Student: Which surface of the target does the binder cover?

Tutor: A mostly helical face of a DNA-directed RNA polymerase sigma-70 factor from Adhaeribacter, where nonpolar patches lie among charged side chains. Structures and outcomes here are all model predictions, untested by experiment.

Student: The target sequence is MAVNLKNFTDEQLLVFLKENNEFAFDEIYNRYWATLFSQAYKRLANKENTEELLQDLFTKLWINRHQITVTSSLGAYLAVSVKYLVLNQVAKEAVRTRFAVAQKQALVAHTNLTEETIISQELEGLVAQEVAKLAPKCKSVFVLSRFNQYSNKEIAQELNISEKTVENQITKAIKLLRTGLKESLTSVIILLSSLV

The starting design, an 81-residue minibinder, is SDAEEILKEGVQKIFLILIDLFDPSPSAAKELKEATDELLDAIDDYEKTPDDEDKPEKLEKITEALKEFFKVVFKTLNEDD

Predicted starting complex, target first:
Amino acid sequence: MAVNLKNFTDEQLLVFLKENNEFAFDEIYNRYWATLFSQAYKRLANKENTEELLQDLFTKLWINRHQITVTSSLGAYLAVSVKYLVLNQVAKEAVRTRFAVAQKQALVAHTNLTEETIISQELEGLVAQEVAKLAPKCKSVFVLSRFNQYSNKEIAQELNISEKTVENQITKAIKLLRTGLKESLTSVIILLSSLV
Amino acid sequence: SDAEEILKEGVQKIFLILIDLFDPSPSAAKELKEATDELLDAIDDYEKTPDDEDKPEKLEKITEALKEFFKVVFKTLNEDD
């Protein structure tokens, strides 16, 4: 079967994946490996650990293919999955709780997250508050970049602005968020310290 | 206990927030990860220690690791482009 899956959308590939199509799995792998590797490597700073994490991610994607629900985008789903696997990698060395596939799906598909802790929700809220303070164009660029995992080129196309403007807006957002989050995270760290 | 769990989850979440939003340099990210890991390890060691032994010493270890974590978090937040 000479199947050219490169032209299919992620949504179409997901349909094929749920039908046990290994070529659809291979295409998803090829589309996302390098991007996900970069994201995980930034956090783990270790090539071998990053490769192991991604192998686990794609193995779980295949094993759980019939159970996953993606409502936003496959790229966003995989990016969130990397975040949770990084957390589990950190916790594996420090006895942190196990990665929950259902919680990943709920985070991507719905805002109702039944297993997320109160402290994690509070911290996400602080981030959301600071992001909400960004001017509209700056906020749109930053959200697409950091929460939706768009490349600068994709953001430029989506918003009909230059890639240079995208870069400038991200830099601006980062500076504003550093200032805003400093006070909020200081307060949280102090509160966490009182637990000791 | 609930306090140790809340602390571990908060520390882990702060780490991921900083990495995700600010995309720090590889050396800054490594420093942040090391401080995070040391704090999580100290908390786990405290949790594993029987209630009738060396708990105050293990608590002091958590306090020192938390001070280092706080320092590295602020270093990350003050990093210039």
């Amino acid at each position: 079967m000479a199947v050219n899956l490169k032209n299919f959308t992620d949504e179409q590939l997901l349909v094929f994946l749920k039908e046990n199509n290994e070529f659809a799995f291979d295409e998803i792998y090829n589309r996302y490996w390098a991007t996900l590797f970069s994201q995980a490597y930034k956090r783990l700073a270790n090539k071998e650990n990053t490769e192991e994490l991604l192998q686990d991610l794609f193995t779980k994607l295949w094993i759980n293919r019939h159970q996953i629900t993606v409502t936003s985008s496959l790229g966003a789903y995989l990016a969130v999955s990397v975040k949770y696997l990084v957390l589990n990698q950190v916790a594996k060395e420090a006895v942190r709780t196990r990665f929950a596939v259902a919680q990943k799906q709920a985070l991507v598909a719905h805002t109702n997250l039944t297993e997320e802790t109160i402290i994690s929700q509070e911290l996400e809220g602080l981030v959301a508050q600071e992001v909400a303070k960004l001017a509209p164009k700056c906020k749109s660029v930053f959200v697409l970049s950091r929460f939706n995992q768009y490349s600068n080129k994709e953001i430029a196309q989506e918003l009909n602005i230059s890639e240079k403007t995208v870069e400038n807006q991200i830099t601006k957002a980062i500076k504003l968020l550093r200032t805003g989050l400093k006070e909020s995270l200081t307060s949280v760290i102090i509160l966490l310290s009182s637990l000791v | 206990s609930d306090a140790e769990e809340i602390l571990k989850e908060g520390v882990q979440k702060i780490f991921l927030i900083l990495i995700d939003l600010f995309d720090p340099s590889p050396s800054a990210a490594k420093e942040l990860k090391e401080a995070t890991d040391e704090l999580l390890d100290a908390i786990d060691d405290y949790e594993k220690t029987p209630d009738d032994e060396d708990k105050p010493e293990k608590l002091e270890k958590i306090t020192e690791a938390l001070k280092e974590f706080f320092k590295v978090v602020f270093k990350t937040l003050n990093e210039d482009d």

How do they meet?

Tutor: The binder's first helix runs across target L87, L123 and V127, the following loop reaches target I174 to L181, and the third helix follows target K182 to V196. Each step modifies the best design so far, the reference.

Student: What does I17G/K33Y do to the starting design?

Tutor: It comes out far behind in the prediction and is dropped. Binder I17 in the first helix rests against target L123 and V127, whereas glycine holds no contact. In the second helix, position 33 goes from grazing target R43 to meeting A94, and the pose shifts. Glycine removes nonpolar surface and tends to destabilize helices, making it the likelier cause, though the substitutions aren't separated.

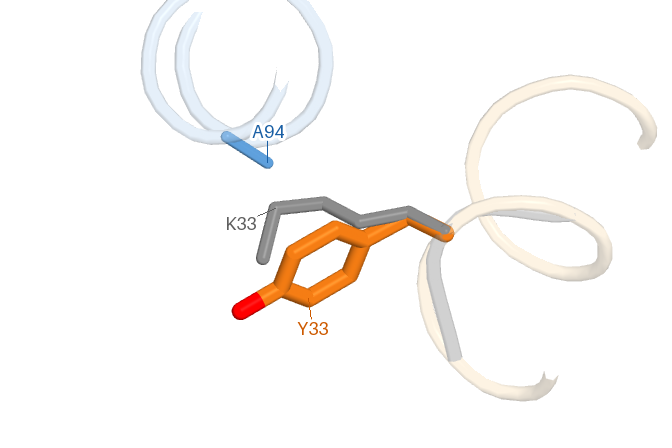
K33Y near target A94, with the old binder overlaid on the new pose, the old side chain gray, the new one orange and target residues blue. Only one of the repeated predictions is pictured each time, with dashes for its possible hydrogen bonds; the text goes by what most predictions agree on, which may be fewer bonds.

Student: What about L18I/D20E, both in the first helix?

Tutor: The pair comes out level, so the reference stays. Binder position 18 loses a faint contact with target L185. Binder D20 forms salt bridges with target R43 and K83 and a backbone hydrogen bond to R146; the longer glutamate instead pairs with R98 and lies against F99 and A102. One basic partner may compensate for the others.

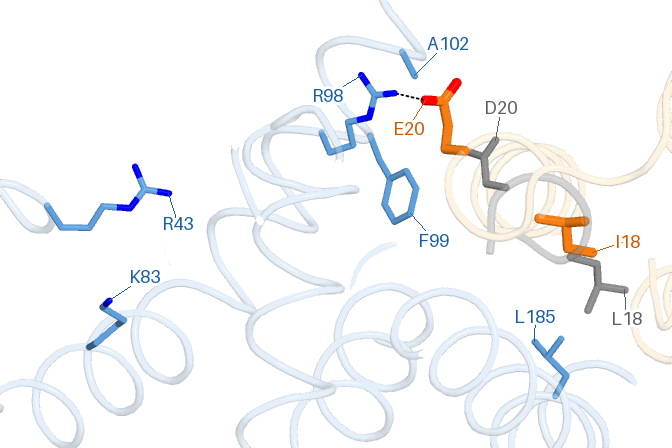
L18I/D20E with target R43, K83, R98, F99, A102 and L185.

Student: And E9F/L59N?

Tutor: That falls behind in the prediction and isn't kept. Binder E9, in the first helix, hydrogen-bonds to target T117, while phenylalanine lies against A106, E116 and S120. In the third helix, binder L59 covers target V196, which polar asparagine only brushes. The pose also moves, and binder I6 leaves target I119. Either substitution could be responsible.

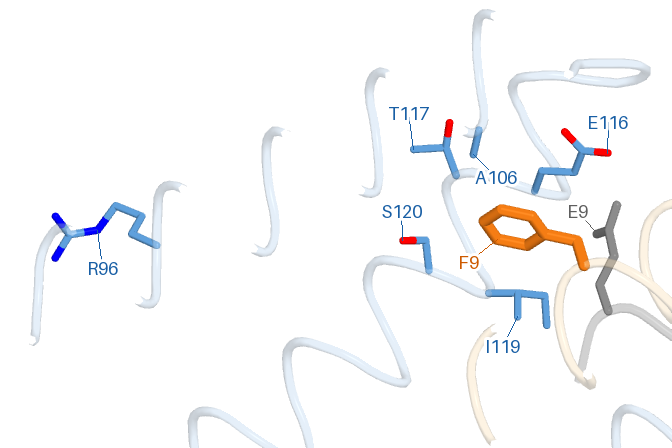
E9F with target A106, E116, T117 and S120.

Student: How does F74M fare in the third helix?

Tutor: It comes out ahead in the prediction and becomes the reference. The binder's phenylalanine touches target K182 and T186; methionine keeps only T186. The pose shifts, and binder D81 loses its salt bridge to target R178. Those losses don't explain the gain, though a flexible chain may settle here more easily than a rigid ring.

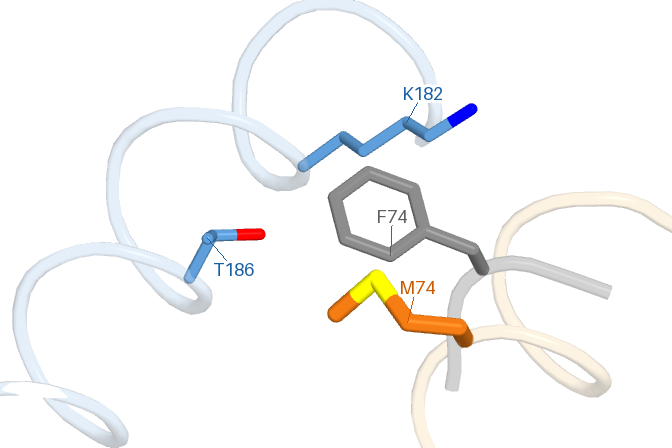
F74M with target K182 and T186.

Student: With M74 in place, what does E5R/T76V do?

Tutor: The prediction is essentially unchanged, and neither is retained. Binder E5, early in the first helix, has no lasting partner, while arginine reaches target L113. In the third helix, binder T76 makes a backbone hydrogen bond to target R178, but valine hardly meets that residue. The effects may cancel, or both may be small.

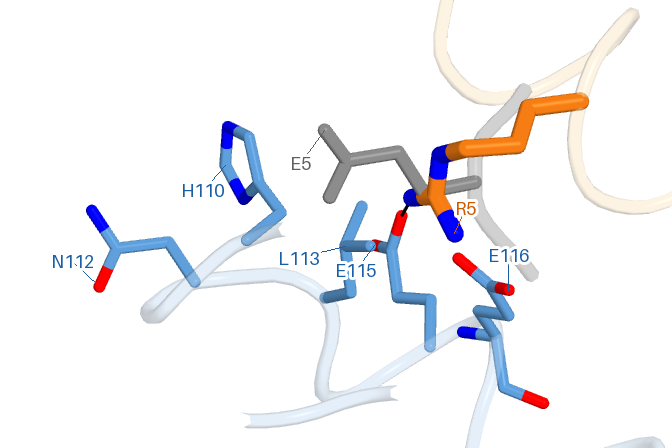
E5R with target L113, E115 and E116.

Student: What happens with L21Y/F70H?

Tutor: This pair moves ahead in the prediction, and both join M74 in the reference. Binder L21, ending the first helix, sits against target V127, F142 and F147, with a backbone hydrogen bond to R146. Tyrosine preserves these, leans on R146 and adds a hydrogen bond to target E124. In the third helix, histidine keeps phenylalanine's neighbors, target T186 and I189. The pose shifts, bringing binder L16, I19 and D20 to target L87 or R43. A ring with a polar tip plausibly suits each partly polar site, but neither substitution can take sole credit.

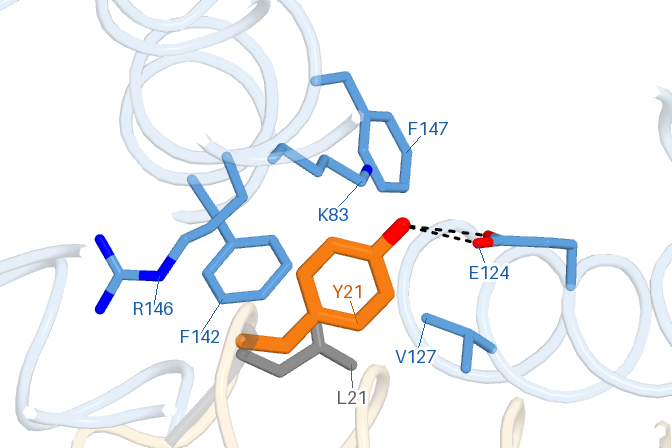
L21Y with target E124, V127, F142, R146 and F147, the old binder overlaid on the new pose.

Student: Does D44N in the second helix change anything?

Tutor: It finishes level and is left out. Binder D44 only skims target E93, and asparagine has no regular partner. Removing a charge near another acid might seem useful, but the encounter is probably too marginal to matter.

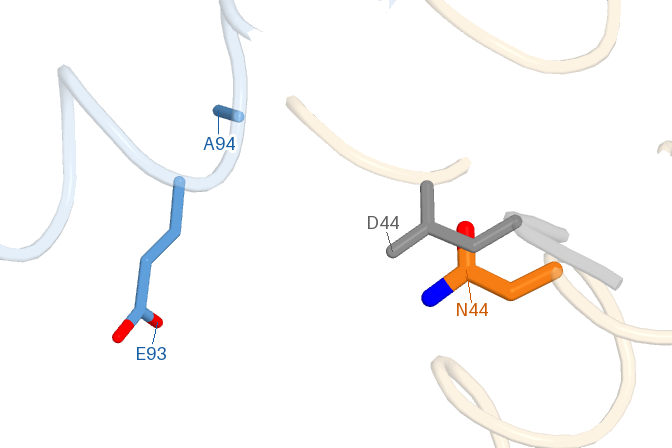
D44N with target E93 and A94.

Student: And E5Q?

Tutor: The prediction is a tie, so E5 stays. In this reference, binder E5 brushes target R98, and glutamine loses even that. Together with the arginine variant, this suggests a tolerant position at the rim.

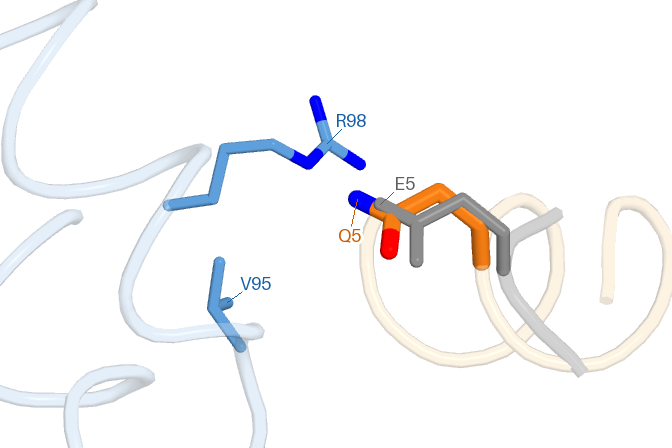
E5Q with target V95 and R98.

Student: Where does L7A/L77I land?

Tutor: Behind the reference in the prediction, so both leucines remain. Binder L7, in the first helix, nestles against target L192, while the short alanine only grazes L192, L195 and V196. In the third helix, isoleucine keeps binder L77's contacts with target R178 and K182 and adds L185. Lost nonpolar cover at 7 could be costly, as could branching close to the helix backbone at 77.

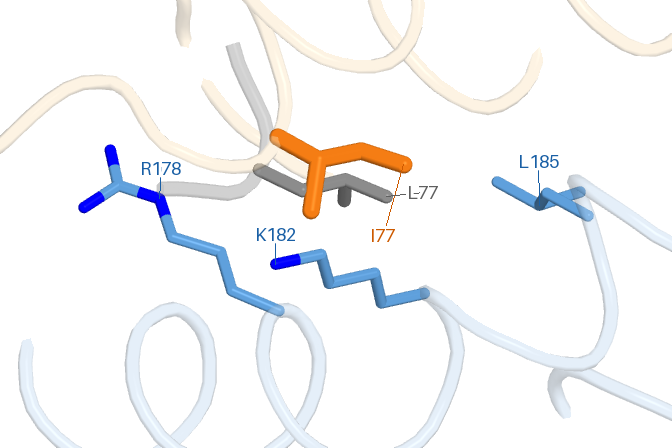
L77I with target R178, K182 and L185.

Student: What does I19V do in the first helix?

Tutor: It comes out even and isn't adopted. Both binder side chains lie along target R43, so the smaller valine apparently suffices against the nonpolar stem of that arginine. New contacts from binder K30 to target A45 and binder D41 to target K92 bring no net advantage.

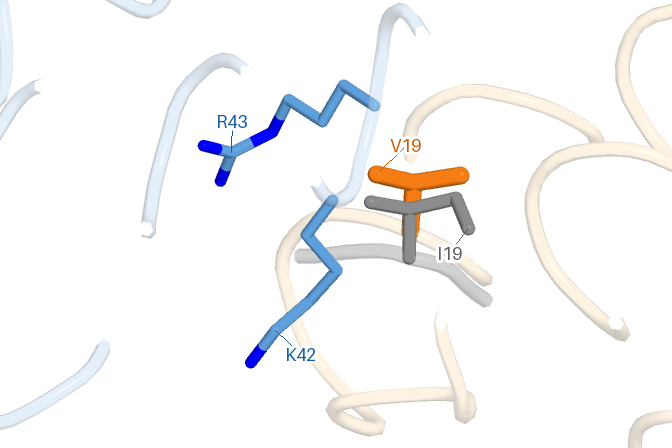
I19V with target K42 and R43.

Student: How about K8I?

Tutor: The designs are about level, and the reference stands. Binder K8, in the first helix, touches target A94, whereas isoleucine touches K92. Binder E9 also gains a salt bridge to target R98. Position 8 seems to exchange one peripheral neighbor for another without finding a nonpolar pocket.

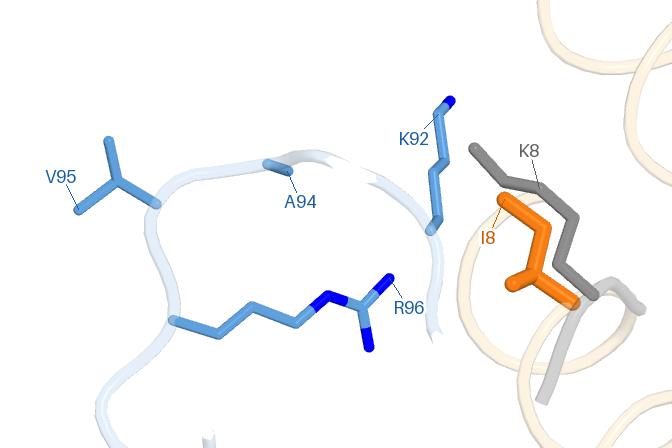
K8I with target K92 and A94.

Student: What about reversing a charge with E9R?

Tutor: That makes no real difference to the prediction, so E9 remains. Binder glutamate and arginine both rest against target T117. Each has a nonpolar stem beneath its charged tip, which may be all this contact needs.

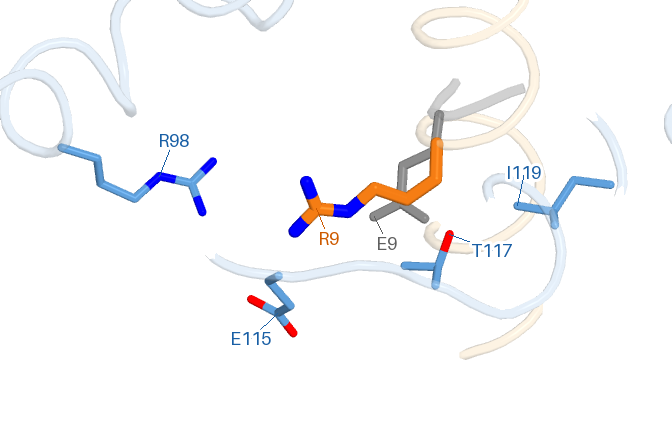
E9R with target R98, E115, T117 and I119.

Student: And F22L, in the loop after the first helix?

Tutor: It comes out ahead in the prediction and is carried forward with Y21, H70 and M74. Binder F22 lies against target I174, L177, R178 and L181. Leucine keeps I174 and L177 and makes a backbone hydrogen bond to R178, while binder D81 regains its salt bridge to that arginine. The smaller side chain may let the loop sit more snugly while still covering the nonpolar patch.

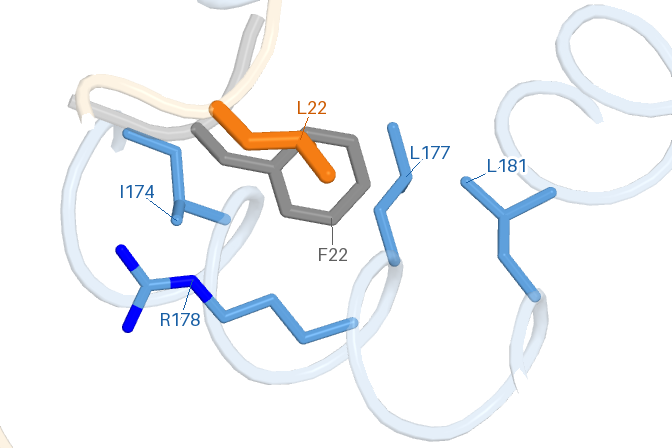
F22L with target I174, L177, R178 and L181.

Student: What does E4P/Q12R do to that reference?

Tutor: It ends up level, and neither is kept. Binder position 4 has no persistent target contact with either residue, and proline is often tolerated near the start of a helix. Farther along, binder Q12 touches target V90 while arginine finds no stable partner, suggesting that this contact contributes little.

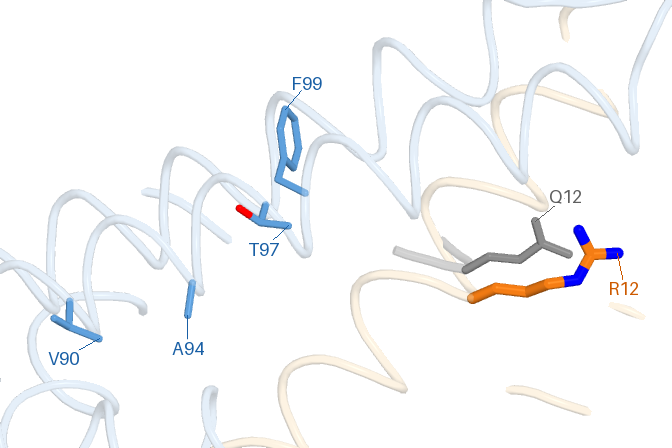
Q12R with target V90, A94, T97 and F99.

Student: How does K8Y/E47S compare?

Tutor: The two designs come out about equal, leaving the reference unchanged. Binder K8 now just brushes target T97, and binder E47 in the second helix brushes R96. Neither replacement holds a contact, and binder Y21 slips off target F142 at no evident cost. Both substituted positions look peripheral.

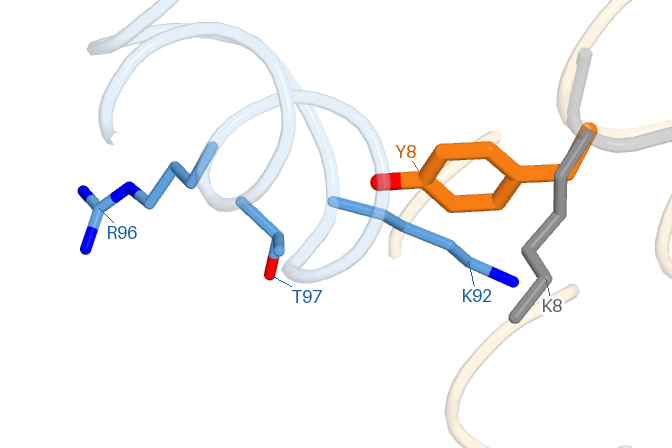
K8Y with target K92, R96 and T97.

Student: What about L77F?

Tutor: The prediction puts it behind, so L77 stays. The binder's new ring keeps target R178 and K182 and also reaches L181 and L185, while binder D81 loses its bridge to R178. That bridge also disappears in level steps, so it is a weak explanation. The isoleucine variant likewise reaches farther yet trails, albeit alongside L7A. Leucine's shape may simply fit better here.

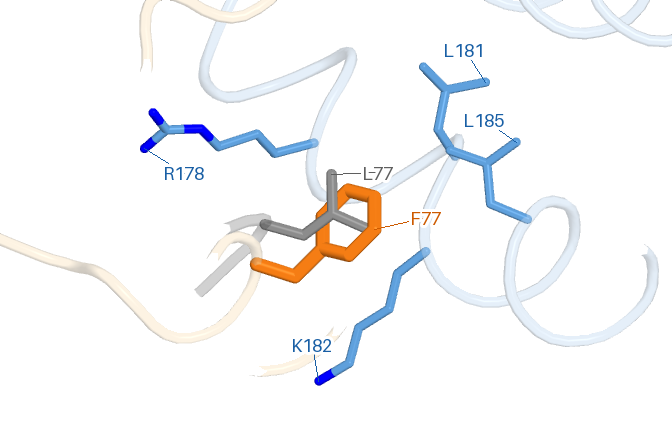
L77F with target R178, L181, K182 and L185.

Student: And S1R/E9Q?

Tutor: It comes out level and isn't retained. The binder's first residue stays clear of the target either way. Binder E9 here has a salt bridge to target R98 and a hydrogen bond to T117; glutamine hydrogen-bonds to E116 instead. As with E9R, the negative charge appears dispensable.

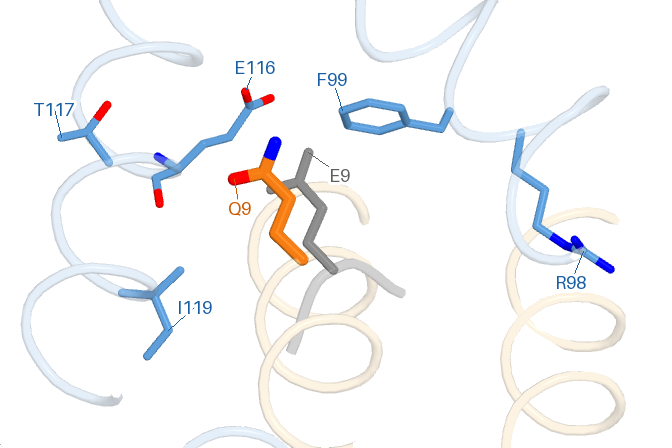
E9Q with target R98, E116 and T117.

Student: Which design is best overall?

Tutor: The one carrying L21Y/F22L/F70H/M74 in place of F74, that is, L21Y/F22L/F70H/F74M. It comes out far ahead of the start in the prediction, with a confidently modelled interface in which binder H70 also hydrogen-bonds to target T186. Its sequence is SDAEEILKEGVQKIFLILIDYLDPSPSAAKELKEATDELLDAIDDYEKTPDDEDKPEKLEKITEALKEFHKVVMKTLNEDD

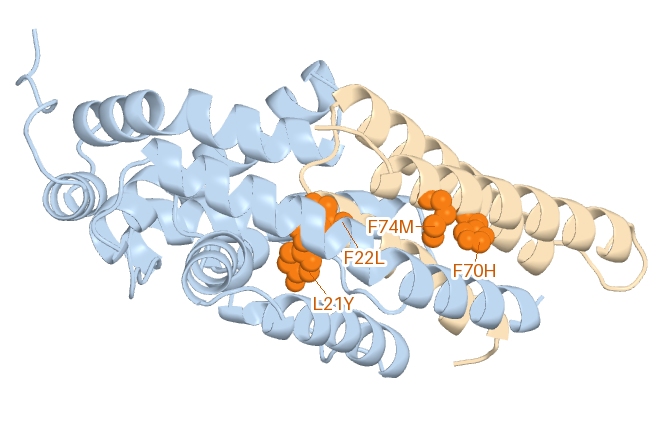
The final complex, with the target pale blue, the binder pale orange and side chains that differ from the start as orange spheres.

Student: So what does this target want from a binder?

Tutor: The predictions favor a nonpolar core with polar partners around it. Binder L7, I14 and I17 cover target L192, L123 and V127, while binder L66, F69 and V73 line the helix bearing target I189 and S193. Binder K13 pairs with target E116 and E124, and binder D20 with target R43 and K83, although glutamate at 20 is tolerated.

Tyrosine at binder 21 and histidine at 70 are favored as a pair, offering rings that can also hydrogen-bond. At binder 22, 74 and 77, the predictions prefer leucine, methionine and leucine respectively over phenylalanine, even though the ring reaches more neighbors. Rim positions such as 5, 8 and 44 give little return.

Avoid extra bulk at 77, and be wary of shrinking the nonpolar side chains at 7 and 17 or making 59 polar, though the evidence for those three comes only from paired substitutions.